How can a small helical protein cover a patch of aromatic and aliphatic side chains while also accommodating the hydroxyls, charges and backbone groups among them? That is the problem posed by this target, a GYD domain-containing protein from Alphaproteobacteria. Nothing here is measured in a laboratory: structures, outcomes and effects on binding are all computed predictions.

The target sequence is: MASTYCVTFRVADQTVNGKTYNERRQSIIDAVRKEDLGYWEETTSFFLAESNLDTTTFGKTASAGLSAKHDMLAAFDPSDMSLAYFGAIDHPDVLASFFKTAKKLP

The 65-residue starting binder is: NNSSSLSSETLAEFKELAEELLEKMENGEITFFEGIKEIEERFEGDDAIILMLKFAAYAAARFNQ

Here is the predicted structure of the unmutated complex.
């Protein structure tokens, strides 16, 4: 049964390792839409996406095109309160404290 | 360390706003994404990101259990 993930991210407005902001942002969209399941984008940095992957694998897939030093992404499954997060975030301890399980992605 | 975490003032403001938004969602006055947009507009930077996720967690707890 597919999970519905809340996905939020911040992509730095700069070119990193030859990839532009738009290319890195698009890499998220391409990754989460690859399964061709439900997808809803009504804000610039928060959307819902369906996936058959578990939270950790989904988060790794969604963040594969991002820069760990400059960007961040979090994937949250509300059905079991699991979170996977990637990259540079100002308050990772606060983020991790809000969720039952929080996994920092490499 | 207080400098590396959300301020107690910001958290208090968020909790008041979140309860208002959840009540409006329950009453059908706004959608979930309208609630998320209010959080995104009220808070800045990574605070907004963290609080949008926490709001989603609150919504899941309120309406999915």

Each round mutates the parent, meaning the best binder so far, and is judged against it.

What does Ile36→Met do in the binder's second helix? The variant is inferior by the score. Ile36 rests against target Phe46, whereas the methionine variant cannot be placed with confidence. A compact, branched side chain may fit that ring better than a flexible one.

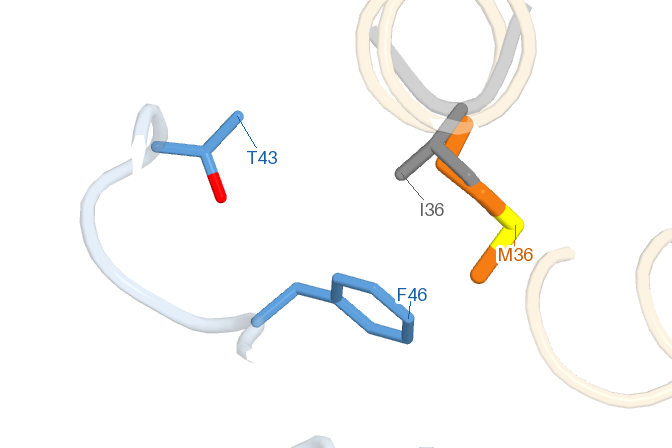
Ile36→Met near target Thr43 and Phe46, with the old side chain gray, the new one orange and target residues blue. Each close-up shows one of several predicted models, with close polar atoms joined by dashes; a bond that most other predictions lack is treated as absent in the text.

How does Glu40→Gly/Ala60→Ser, in the second and third helices, compare? It scores as inferior, with no reliable binding arrangement. In the parent, Glu40 hydrogen-bonds to target Ser45 and Ala60 touches target Pro78. Glycine removes the bonding side chain and can loosen a helix, while serine adds polarity beside proline; either could be responsible.

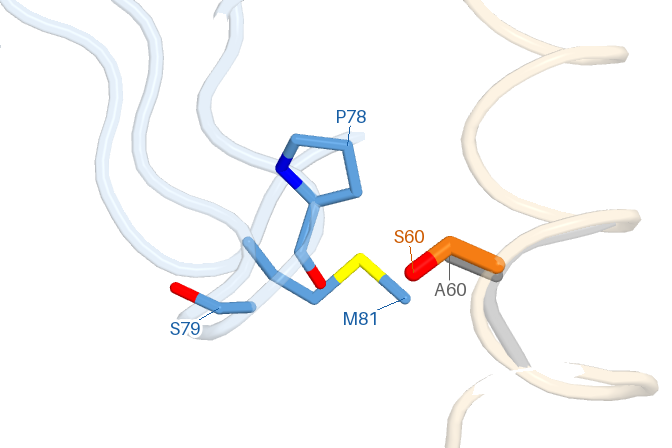
Ala60→Ser, laid onto the parent's pose, near target Pro78, Ser79 and Met81.

What follows from Ile49→Asn in the third helix? The result is far superior by the score and becomes the parent. Isoleucine lies against target Thr8, Arg10 and Met72. Asparagine keeps touching Thr8 and Met72 and adds hydrogen bonds to Thr8 and the backbone of target Phe9. Binder Leu53 and Ala56 also reach target Cys6. The amide probably satisfies polar groups that a hydrocarbon can only cover.

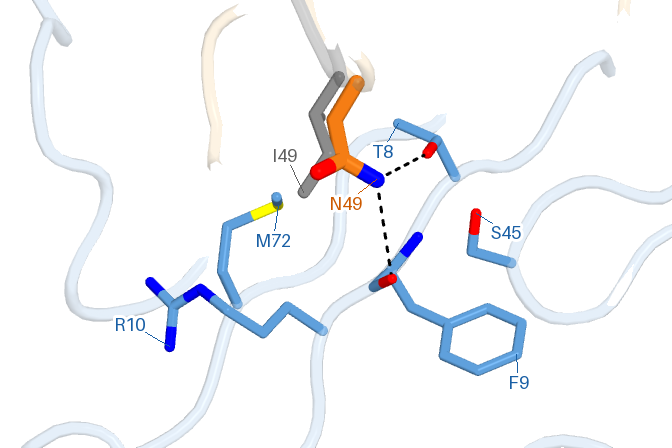
Ile49→Asn among target Thr8, Phe9, Arg10, Ser45 and Met72.

Where does Phe33→Val/Lys54→Arg, in the second and third helices, rank? The score finds it inferior. Phe33 spans target Trp40, Glu42, Phe46 and Leu48, but valine reaches only Glu42. Arginine meets target Phe98 just as lysine does. Lost aromatic coverage is the likelier cause, though the mutations are not separated.

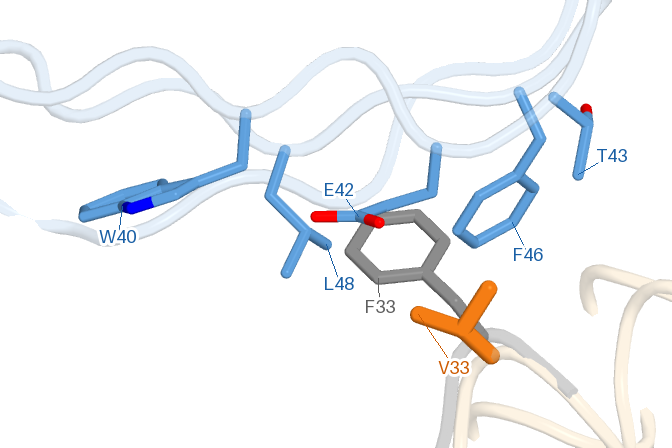
Phe33→Val beside target Trp40, Glu42, Thr43, Phe46 and Leu48.

What happens with Leu53→Gln, midway along the third helix? This one is far inferior by the score. Leucine nestles among target Cys6, Thr8 and Phe99; with glutamine, the complex has no dependable geometry. Burying an amide in this largely nonpolar pocket presumably costs hydration without enough hydrogen bonding in return.

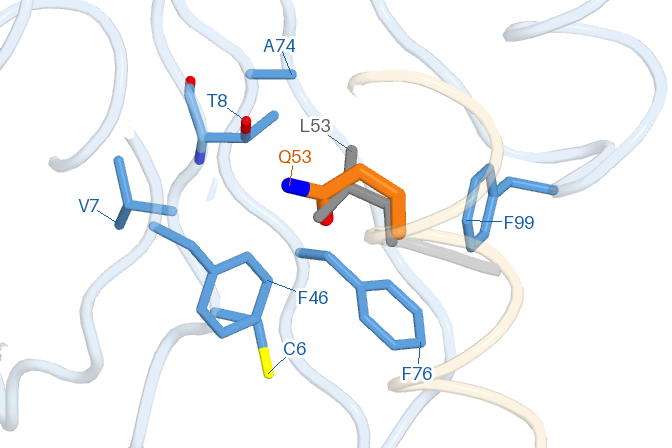
Leu53→Gln, laid onto the parent's pose, among target Cys6, Thr8, Phe76 and Phe99.

How does Leu6→Phe/Ile50→Ala fare, in the N-terminal loop and third helix? It is inferior to the parent by the score. Phenylalanine retains leucine's contacts with target Val94 and Phe98. Ile50 fits against target Ile89, Leu95 and Phe98, while alanine only grazes the latter two. An underfilled hydrophobic space is plausible, although the loop mutation may contribute.

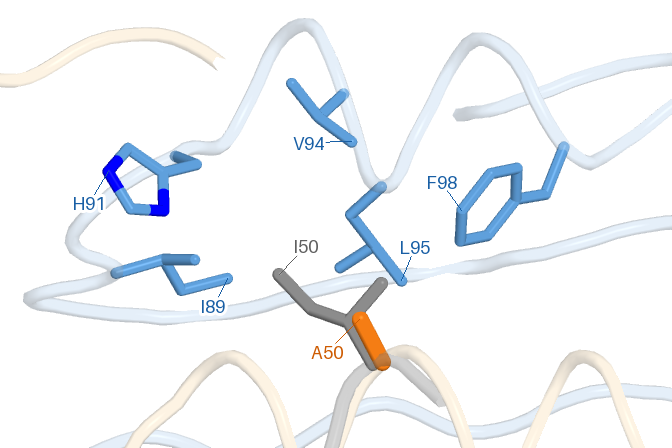
Ile50→Ala near target Ile89, Leu95 and Phe98.

What does Ile36→Ser bring to the second helix? A far inferior score results. In place of isoleucine's contact with target Phe46, there is no trustworthy model of the complex. Serine is small and polar, and together with the methionine result this suggests that both shape and hydrophobicity matter here.

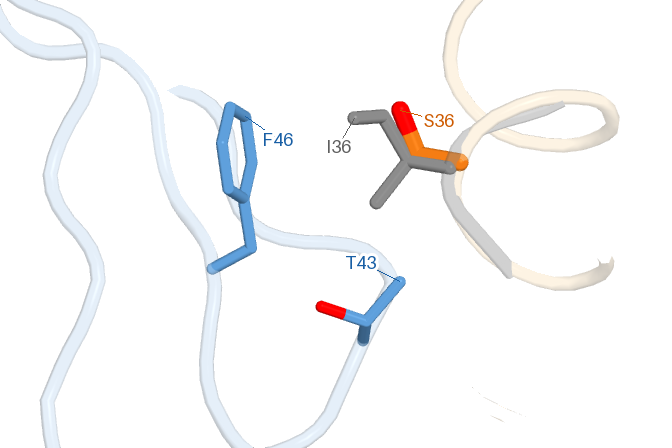
Ile36→Ser, laid onto the parent's pose, near target Thr43 and Phe46.

How does Ala60→Gln compare, late in the third helix? It is superior by the score and is carried forward. Alanine now only brushes target Pro78, whereas glutamine lies against it. The longer side chain seems to bridge the gap while keeping a water-compatible tip at the interface's edge.

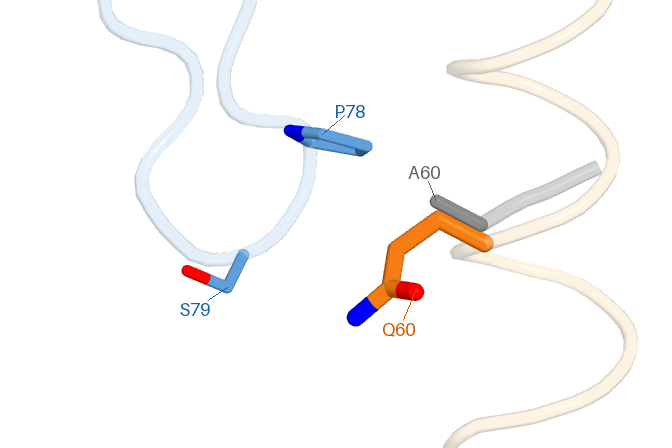
Ala60→Gln beside target Pro78 and Ser79.

What comes of Phe33→Glu/Leu53→Met, in the second and third helices? The pair scores as inferior. Glutamate gives up target Trp40, Phe46 and Leu48 and brings a negative charge close to target Glu42. Methionine gains target Ala74, Ala75 and Leu95 but leaves Phe99. Repulsion, lost coverage and altered pocket fit could all contribute.

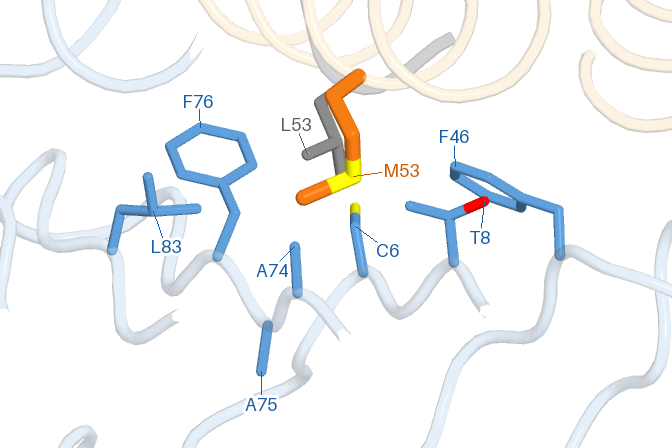
Leu53→Met among target Cys6, Thr8, Phe46, Ala74, Phe76 and Leu83.

Where does Leu53→Phe/Gln60→Tyr, both in the third helix, stand? By the score, it is far inferior. Phenylalanine keeps leucine's partners and adds target Val7, Phe46, Ala74, Ala75 and Leu83. Tyrosine retains target Pro78 and adds Ser79. Meanwhile, binder Leu11 loses target Phe98 and binder Ile50 loses target Ile89. Extra bulk from either ring may disturb the binder's seating, so more contact need not mean a better fit.

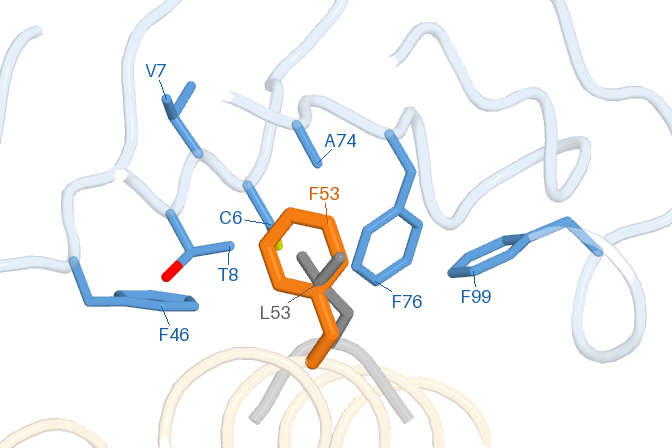
Leu53→Phe among target Cys6, Val7, Thr8, Phe46, Phe76 and Phe99.

What is the effect of Ser4→Gly in the N-terminal loop? The score is essentially unchanged, and the parent stays. Serine only skims target His91 and Val94; glycine does likewise, also brushing Asp93. The hydroxyl appears to contribute little.

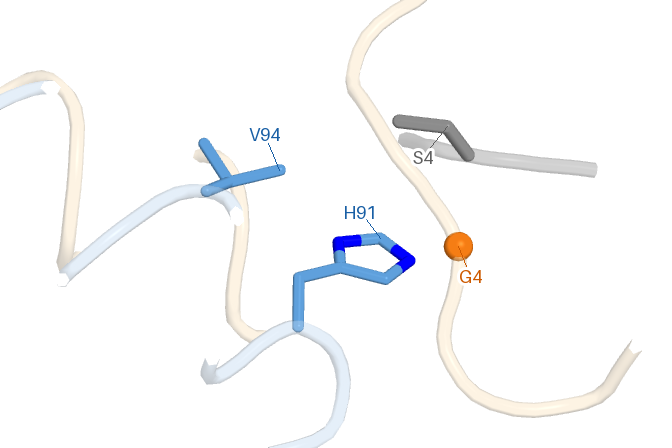
Ser4→Gly near target His91 and Val94.

How does Phe33→Asn/Asp46→Arg, in the second and third helices, perform? The score rates it far inferior. Asparagine hydrogen-bonds to target Glu42 but abandons Trp40, Phe46 and Leu48. Asp46 forms a salt bridge with target Arg10 while sitting near the like charge of target Asp90; arginine instead pairs with Asp90 and bonds to the target's Ala88 backbone. The new polar contacts apparently cannot offset the losses, though neither mutation is isolated.

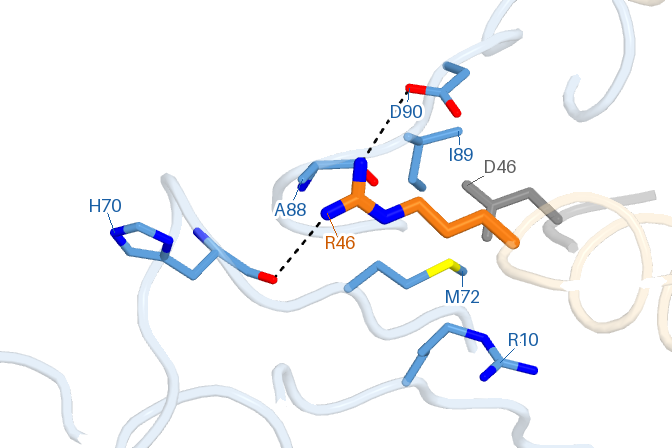
Asp46→Arg near target Arg10, Met72, Ala88, Ile89 and Asp90.

What does Leu53→Met do by itself? It proves inferior by the score. Methionine picks up target Phe46, Ala74, Ala75 and Leu95 but loses Phe99. Binder Leu11, Phe32 and Ala57 lose target Phe98, Leu48 and Met81, respectively. In this parent, the longer side chain may shift the surrounding packing unfavorably.

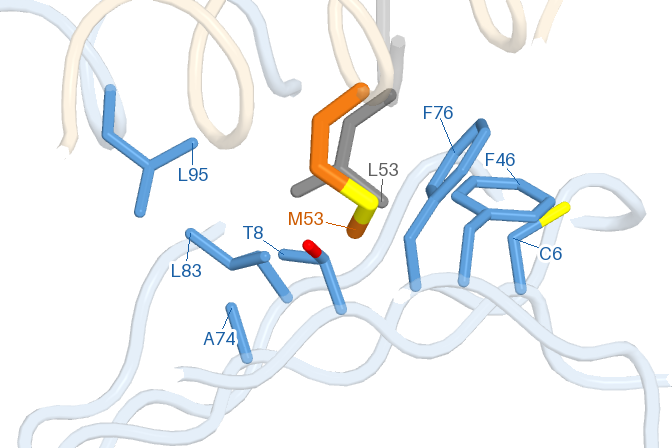
Leu53→Met among target Cys6, Thr8, Phe46, Phe76 and Leu95.

How does Leu6→Thr in the N-terminal loop compare? It scores about level with the parent and is not kept. Leucine touches target Val94 and Phe98, while threonine has no persistent partner. Those peripheral contacts therefore seem dispensable.

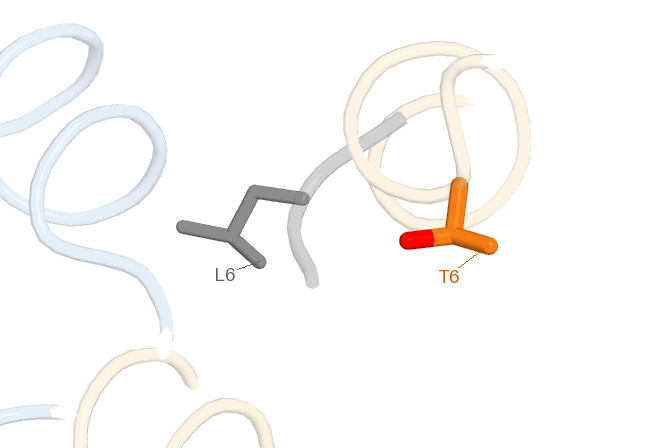
Leu6→Thr, with the old binder laid onto the new pose and no target residue close enough to draw.

What results from Met52→Val in the third helix? The variant is far inferior by the score. Met52 leans on target Phe46, but the valine variant has no convincing placement on the target. Valine's shorter reach and weaker preference for helices are both possible explanations.

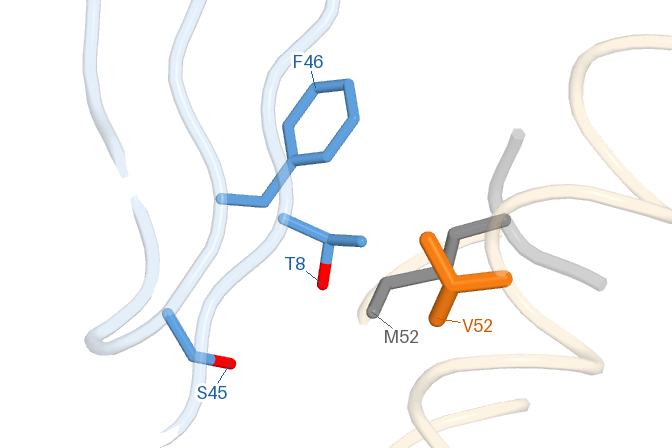
Met52→Val near target Thr8, Ser45 and Phe46.

How does Asp46→Gln/Lys54→Ala, both in the third helix, turn out? It is superior by the score and becomes the parent. Glutamine gives up the salt bridge to target Arg10 but removes the like-charge encounter with target Asp90. It keeps the hydrogen bond to Asp90's backbone, adds one to the target's Ala88 backbone and touches target Met72. Arg10 now bonds to binder Asn49 and the binder's Gly45 backbone, and Asn49 also bonds to target Ser45. Alanine, like lysine, contacts target Phe98. The reorganized polar network is a plausible explanation, but the gain belongs to the pair.

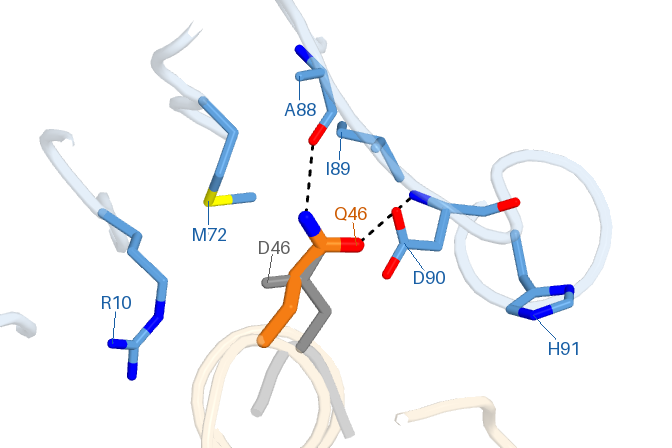
Asp46→Gln among target Arg10, Met72, Ala88, Ile89, Asp90 and His91.

What does Leu6→Met change in the N-terminal loop? The score hardly moves, so the parent stands. Both side chains touch target Val94, although binder Gln46 no longer rests against target Asp90. This loop position again looks tolerant.

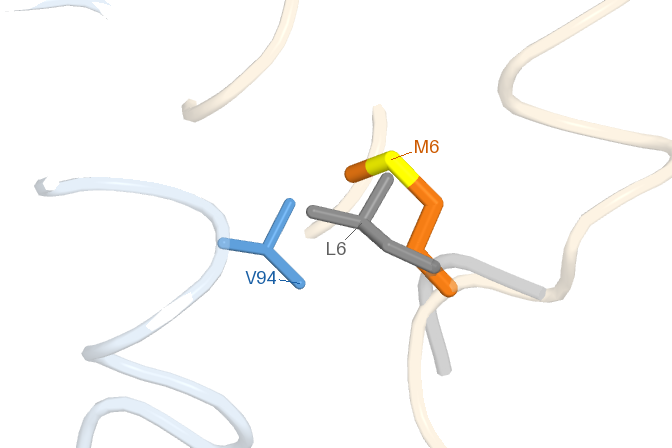
Leu6→Met beside target Val94.

Where does Leu6→Met/Leu53→Met rank? It roughly ties with the parent by the score and is not adopted. Met6 adds contact and a backbone hydrogen bond with target His91. Met53 gains target Phe46 and Ala75 while losing Phe99, and binder Asn49 loses its bond to target Ser45. The earlier penalty for Met53 is absent, perhaps offset by the loop or the changed parent; the contacts do not settle which.

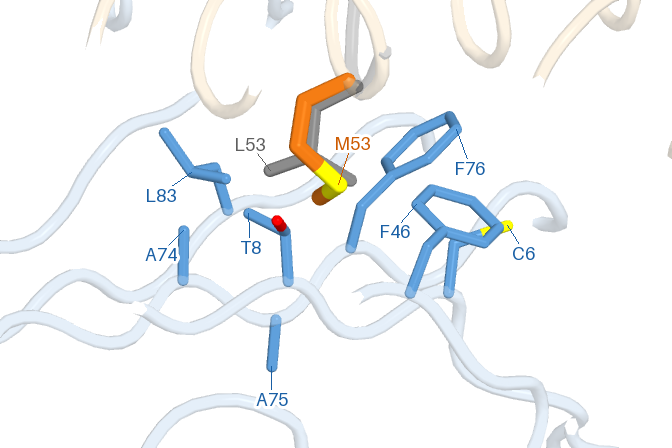
Leu53→Met among target Cys6, Thr8, Phe46, Ala74, Ala75 and Phe76.

What happens with Glu40→Arg/Ala56→Glu, in the second and third helices? The pair is far inferior by the score, and its position on the target is uncertain. In the parent, Glu40 only grazes target Thr43, Thr44 and Ser45, while Ala56 fits against target Cys6 and Phe76. A larger, charged group in that nonpolar space is the likelier problem, though arginine cannot be excluded.

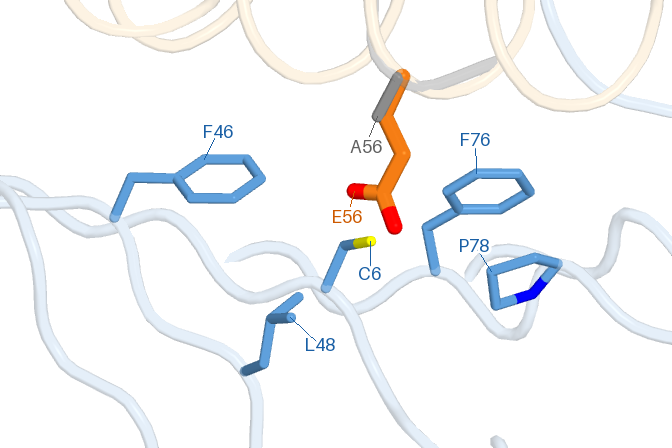
Ala56→Glu, laid onto the parent's pose, near target Cys6, Phe46, Leu48, Phe76 and Pro78.

The best design carries Asp46→Gln/Ile49→Asn/Lys54→Ala/Ala60→Gln. It is far superior to the start by the score, and its interface is predicted with confidence.

Its sequence is: NNSSSLSSETLAEFKELAEELLEKMENGEITFFEGIKEIEERFEGQDANILMLAFAAYAQARFNQ

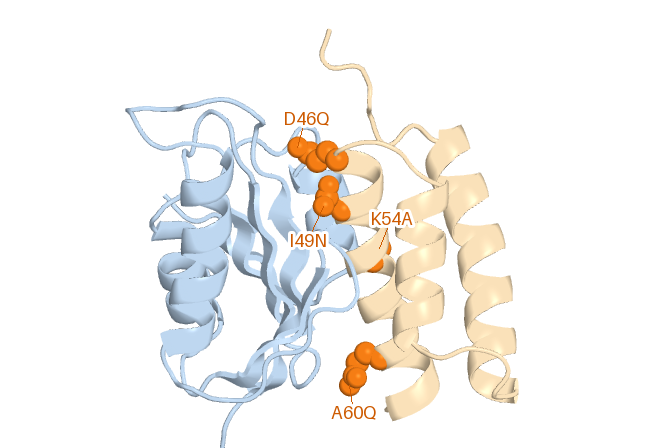
The final complex, with the target pale blue, the binder pale orange and side chains that differ from the start as orange spheres.

For this target, the predictions favor a well-fitted hydrophobic core beside neutral hydrogen-bonding groups. Target Phe46 is best covered by the binder's aromatic Phe32 and Phe33, branched Ile36 and long Met52. Binder position 53 favors leucine in the pocket around target Cys6, Thr8, Phe76 and Phe99, with methionine tolerated in one setting. Small Ala56 sits beside it, and Ile50 supplies hydrophobic bulk against target Leu95.

The clearest predicted gain is binder Asn49, whose amide meets target Thr8, Arg10, Ser45 and the Phe9 backbone. Binder Gln46, favored together with Ala54, bonds to the target backbone at Ala88 and Asp90, and binder Gln60 reaches target Pro78. Binder positions 4 and 6 appear permissive. The predictions discourage shrinking the side chains around target Phe46, putting polar or charged groups into the hydrophobic core, and adding bulk merely to make more contacts.